# Mutating a minibinder against a DUF2203 family protein

The target was a bacterial DUF2203 family protein.

Target sequence: MSFRFDRHYTVAQAQALLPRVQQTLARLRELRKAINRFNSQVTRQFPLGFDLGGPALHRHIRRQLEWEDILRNLDDQCIIVRDLDRGLVDFPSLREGREVFLCWEEGEPQIAYWHDLDAGYAGRQPL

Starting binder sequence: MTEREARRRLRRALRRAIEDLDEALEEYERANPDPNDEIAREARRVLLILLKPFDGINREWFR

Predicted complex (target, then binder):
């Protein structure tokens, strides 16, 4: 039987990552805000024949590429951001030999819940 | 080729095109610093067009 994920975390391993995950979520929110602001400016000004200049565009492109790089890095680690605004994150794990998710929502002081792969946040259970 | 493989290939191609054009455009802008230079303005417009599908494809990484 093959697993769905290439990486599985113990509770301790996932717990150790939370400070870095929190920093990553914060950076993703910053990038989203900056990207959305630029896109709003383009929507207003592009139909009028204006552009925002080279420096603003080049900064925007760097932000788009950083966004992609962060997403790729999370994917490579099998860290799943379910909801960026809530900070809802799943870590693949093993429980009695089967794959589950360790489930953490930003604001919770530690990893304290799990759920089956198909159950989602609503089905989470205490460790 | 599967749909998922095709999307990956397109995403990589879009990223390369964006990076290459952005680098070349930045060099052109240094040599031609007029913000109203028509070549630079049109190239910036092309970059904006390429960015739309690139962003859409990248959002599927979390699905």
């Amino acid at each position: 039987m093959s697993f769905r994920f290439d990486r599985h975390y113990t509770v301790a391993q996932a717990q150790a990552l939370l400070p870095r995950v929190q920093q990553t979520l914060a950076r993703l929110r910053e990038l989203r805000k900056a990207i959305n602001r630029f896109n709003s400016q383009v929507t207003r000004q592009f139909p009028l024949g204006f552009d925002l200049g080279g420096p603003a565009l080049h900064r925007h492109i760097r932000r788009q590429l950083e966004w992609e790089d962060i997403l790729r890095n999370l994917d490579d680690q099998c860290i799943i951001v379910r909801d960026l605004d809530r900070g809802l994150v799943d870590f693949p794990s093993l429980r009695e030999g089967r794959e589950v998710f360790l489930c953490w929502e930003e604001g919770e002081p530690q990893i304290a819940y799990w759920h089956d792969l198909d159950a989602g946040y609503a089905g989470r259970q205490p460790l | 080729m599967t749909e998922r493989e095709a999307r990956r290939r397109l995403r990589r191609a879009l990223r390369r095109a964006i990076e290459d054009l952005d680098e070349a455009l930045e060099e052109y802008e240094r040599a031609n610093p007029d913000p109203n230079d028509e070549i630079a303005r049109e190239a910036r417009r092309v970059l904006l067009i390429l960015l739309k599908p690139f962003d859409g494809i990248n959002r599927e990484w979390f699905r």

All structures and binding effects described here were computed, and none should be taken as an experimental result.

1. Mutating the binder to R45F/D55A, both in helix 2, left predicted affinity about the same. Phenylalanine lay against target F46 as the arginine had, and alanine, like the aspartate, only grazed target Q64. The starting design remained the baseline, the best design so far and the parent of the next variant.

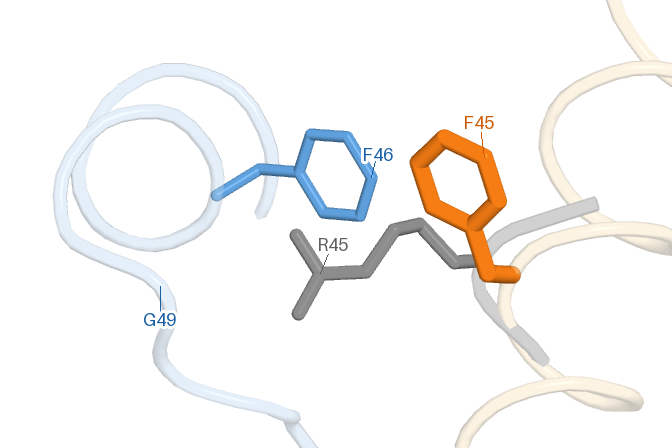
Binder R45F near target F46 and G49, with the old side chain in gray, the new one in orange and target residues in blue. These views use one predicted model apiece and draw its polar contacts as dashes; the description keeps to bonds found in a majority of the models.

2. With E26D/L51F, predicted affinity fell sharply. In helix 1, binder residue 26 still met target H58, and in helix 2, residue 51 still met target I61 and Q64. However, binder R41 lost its salt bridge to target D51. The bulkier ring may have shifted helix 2, though the mutations were not tried separately.

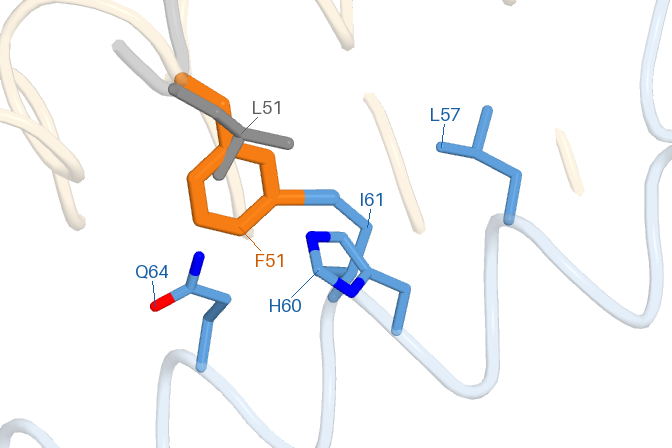
Binder L51F beside target L57, H60, I61 and Q64.

3. D22E/L25A, in helix 1, was predicted to weaken binding. The longer glutamate kept the aspartate's contacts with target H58 and I61 and added a salt bridge to target R62. Alanine, however, scarcely reached target H58, where leucine had rested. That lost packing may have outweighed the new charge pair.

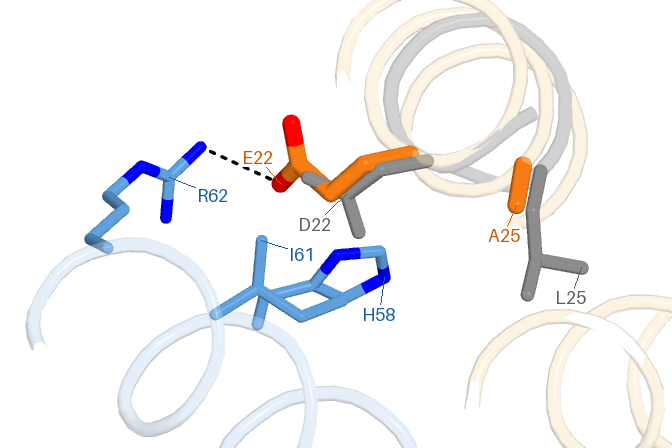
Binder D22E/L25A with target H58, I61 and R62.

4. L25D alone also lowered predicted affinity. The aspartate stayed against target H58 and hydrogen-bonded to it, but binder R41 lost its salt bridge to target D51, and binder L48 left target F38. Burying a carboxylate costs it its surrounding water, so leucine's nonpolar surface probably suited this site better.

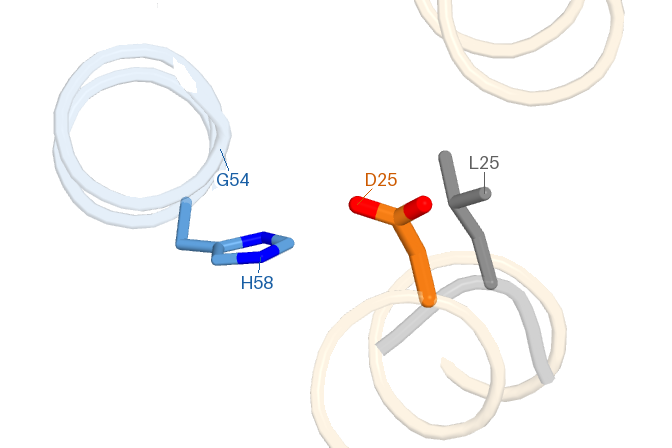
Binder L25D near target G54 and H58.

5. R41K/F54L, in helix 2, made little difference to predicted affinity. Binder R41 had bonded to target D51 and the backbone of target G49, whereas lysine only brushed D51. Leucine kept the phenylalanine's contact with target E68 but not with L65. These losses were apparently tolerable, and the baseline stayed unchanged.

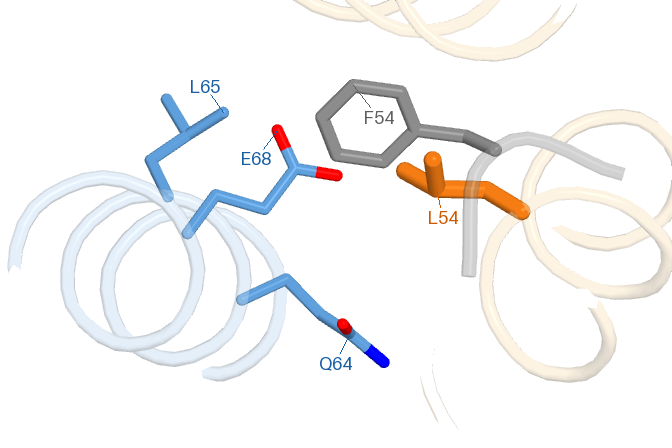
Binder F54L with target Q64, L65 and E68.

6. Predicted affinity rose with R45F/F62L. Binder residue 45 still lay on target F46. In the loop after helix 2, L62 kept the phenylalanine's contacts with target L71 and V81 and added W67, which binder N58 now also touched. Since R45F had brought no gain alongside D55A, leucine's fit to this hydrophobic patch was the likelier cause, though it was not isolated. This variant became the baseline.

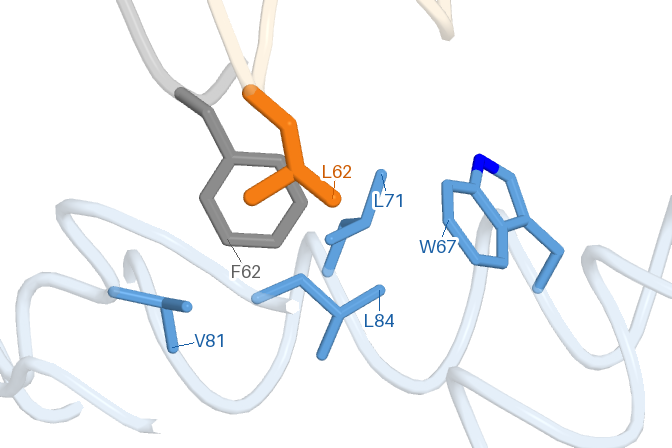
Binder F62L with target W67, L71, V81 and L84, the old binder superimposed on the new pose.

7. R44Y/L62Y was predicted to weaken binding greatly. In helix 2, Y44 gave up the arginine's salt bridge to target D51, although it stayed on target L57, touched G53 and hydrogen-bonded to the backbone of G54. Binder Y62 made no lasting contact, leaving the patch that leucine had covered. Either the lost charge pair or the larger, more polar loop residue could have been responsible.

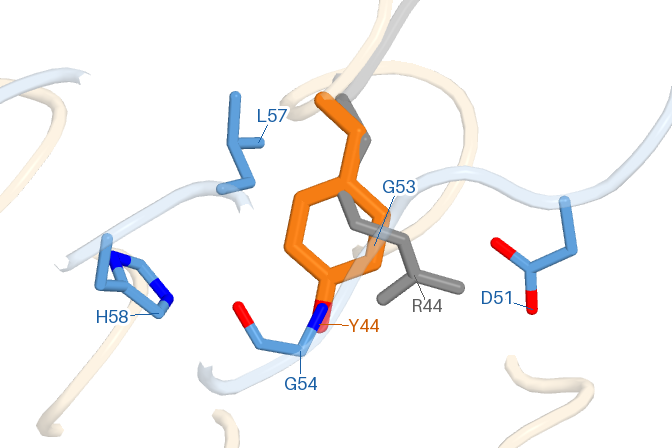
Binder R44Y among target D51, G53, G54, L57 and H58.

8. Predicted affinity held roughly steady with L48I, in helix 2. The leucine had touched target F38, F46 and L57, while isoleucine touched V42 and F46. Binder F45 and I49 also picked up contacts nearby. This hydrophobic site seemed to accept a reshaped side chain of the same size, but the mutation was not kept.

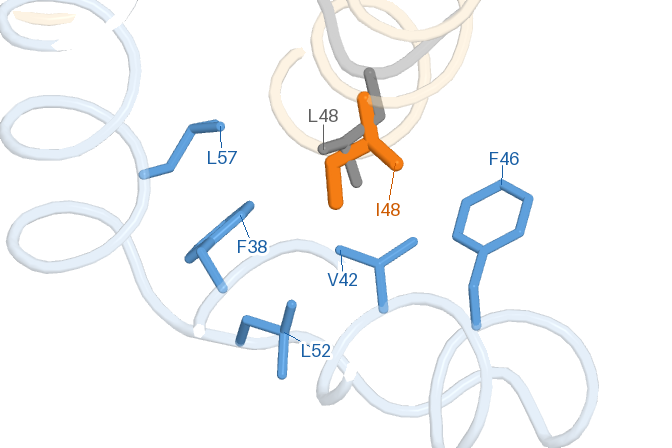
Binder L48I with target F38, V42, F46, L52 and L57.

9. D55L caused predicted affinity to fall. In this baseline, binder D55 hydrogen-bonded to target N39, and leucine traded that bond for packing against target Q64. Farther away, binder R11 lost its salt bridge to target E68. Because alanine had been tolerated here in variant 1, the trouble may have been leucine's bulk in polar surroundings as much as the missing bond.

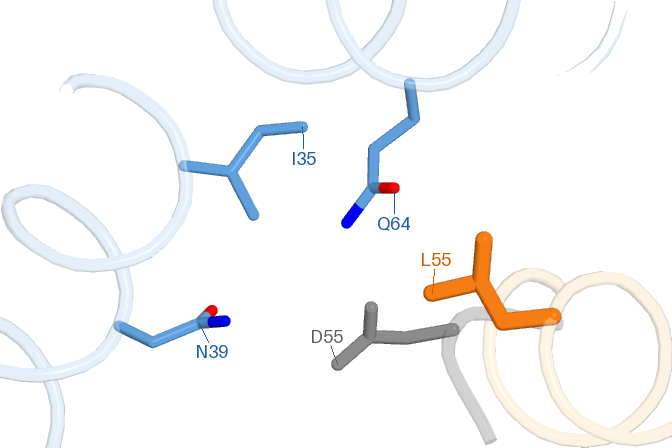
Binder D55L near target I35, N39 and Q64.

10. E19D/E26R, in helix 1, had no clear effect on predicted affinity and was set aside. Binder residue 19 stayed against target L65 despite being shortened, and residue 26 stayed against target H58 despite its reversed charge. Neither glutamate had formed a salt bridge to the target, which may explain the tolerance.

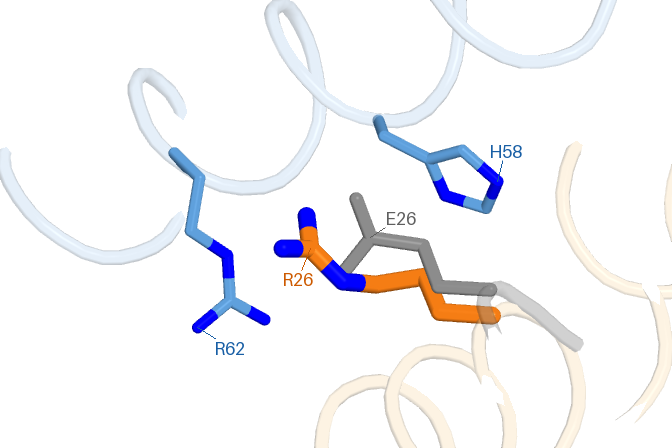
Binder E26R beside target H58 and R62.

11. R11F, in helix 1, was predicted to weaken binding. The arginine had formed a salt bridge with target E68, despite lying near the positive target R72. Phenylalanine found no stable partner, binder R15 also lost its bridge to E68, and binder F54 left target Q64 and L65. Positive charge facing E68 probably helped hold this end of the interface together.

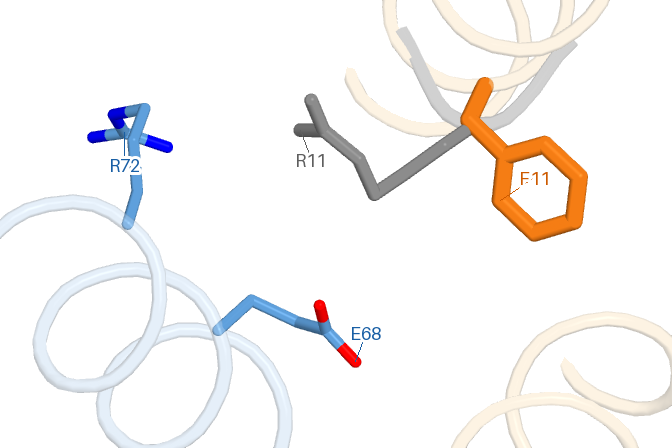
Binder R11F with target E68 and R72.

12. Predicted affinity dropped with L25S/F54L. Serine hardly reached target H58, where binder L25 had packed. Binder F54 had spanned target Q64, L65 and E68, but leucine merely skimmed E68. F54L had been tolerated in variant 5, whereas every variant replacing L25 had lost ground, so the serine was the stronger suspect.

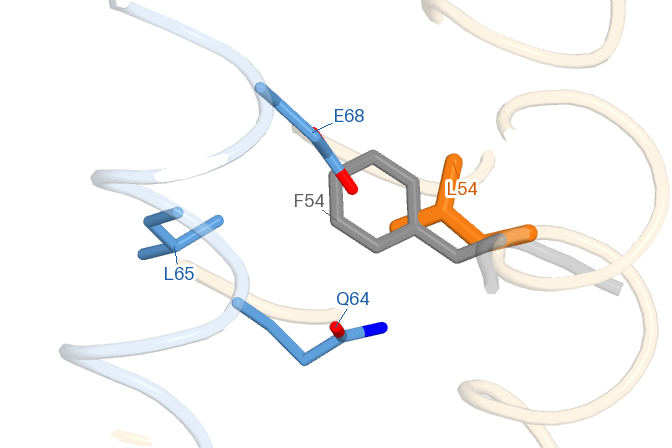
Binder F54L next to target Q64, L65 and E68.

13. F45R/N58V, which restored the original arginine at binder position 45, was predicted to strengthen binding. That arginine only grazed target G49, whereas phenylalanine had rested on target F46. Later in helix 2, N58 had touched target W67 and E68, and V58 touched E68 and L71. A nonpolar side chain plausibly suited the edge of this hydrophobic patch, but neither mutation could be credited alone. Both entered the baseline.

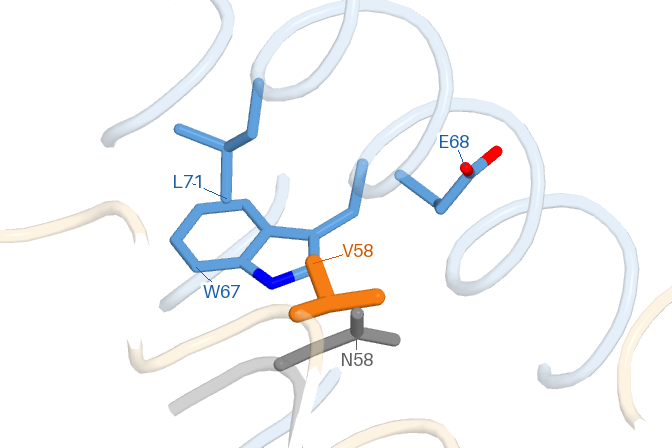
Binder N58V with target W67, E68 and L71.

14. L48Y/L51Y brought a large fall in predicted affinity. Binder Y48 kept target L57 but exchanged F38 for V42. Binder Y51 kept target I61 and Q64 and added hydrogen bonds to N39 and H60. Elsewhere, binder L62 lost target V81. The new bonds did not rescue the variant, perhaps because the rings crowded sites that had fitted leucine.

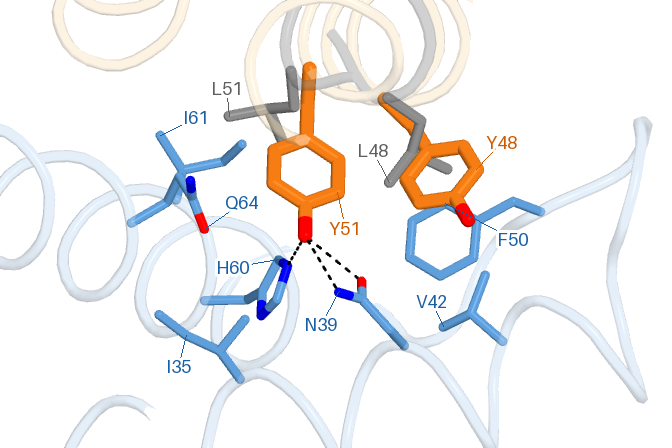
Binder L48Y/L51Y among target I35, N39, V42, F50, H60, I61 and Q64.

15. G56I, in helix 2, raised predicted affinity. Neither glycine nor isoleucine made sustained contact with the target, so direct contacts did not explain the gain. Elsewhere, binder I18, L48 and F54 gained target I61, V42 and Q64, respectively, while binder V58 lost target L71. Glycine tends to destabilize helices, and replacing it may have steadied this one. The variant became the baseline.

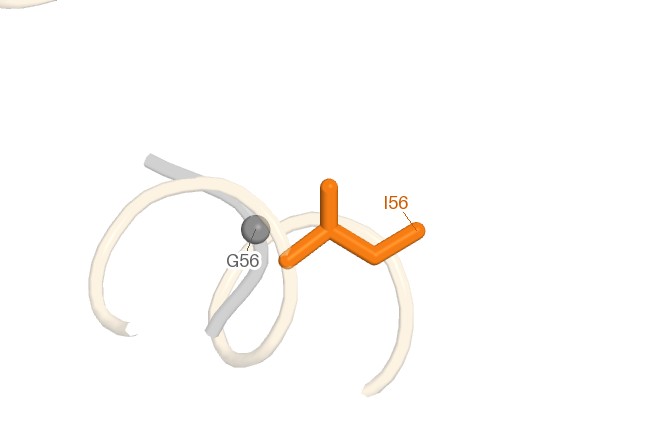
Binder G56I, with no target residue close enough to be drawn.

16. R41S/L48F was predicted to weaken binding substantially. Serine lost the bonds that binder R41 had made to target G49 and D51. Binder F48 retained target F38 and V42 but lost F46 and L57. Since R41K had given up the same bonds at little cost, a poorly fitting ring at position 48 was a plausible cause, although serine also removed a charge that lysine had kept.

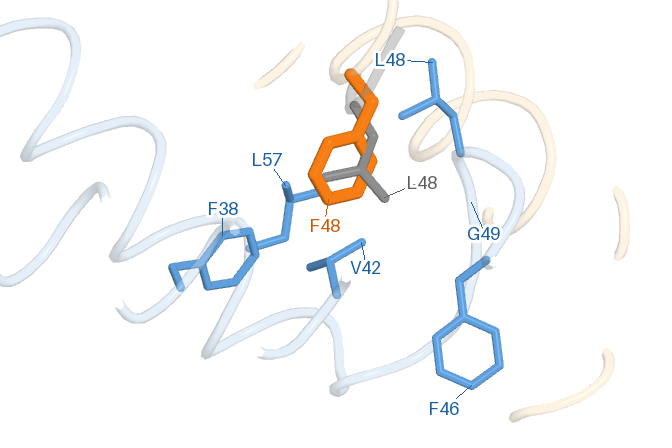
Binder L48F with target F38, V42, F46, G49 and L57.

The best design overall was variant 15, which carried G56I/N58V/F62L relative to the start. Its predicted affinity was far higher than that of the starting binder, and its interface was modelled with confidence.

Final binder sequence: MTEREARRRLRRALRRAIEDLDEALEEYERANPDPNDEIAREARRVLLILLKPFDIIVREWLR

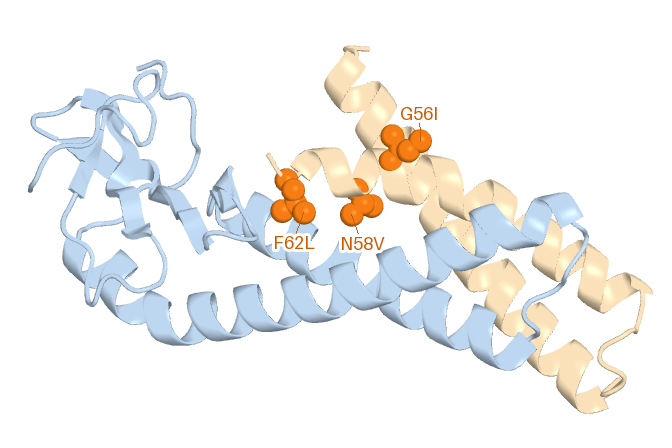
The final complex, with the target in pale blue, the binder in pale orange and side chains that differ from the start as orange spheres.

For this target, the predictions favored medium-sized aliphatic side chains at the main packing sites. Binder L48 met target F38, V42, F46 and L57, and isoleucine also served there. Binder L51 met target I61 and Q64, and binder L25 covered target H58. Around target W67, L71 and V81, the favored combination was binder V58 and L62 alongside the unchanged W61. Away from the contact surface, isoleucine was preferred to glycine at binder position 56.

The favored designs also kept binder R11 and R15 opposite target E68 and D69, binder R44 opposite target D51, and binder D55 near target N39. Binder positions 19, 26, 41, 45 and 54 appeared more forgiving. The predictions argued against small or polar replacements for binder L25, phenylalanine at 11 and leucine at 55. They also disfavored aromatic rings at 48 and 51 and tyrosine at 44 and 62, though these were only tried in pairs. An added hydrogen bond or salt bridge was not enough to raise predicted affinity when well-fitted packing was disturbed.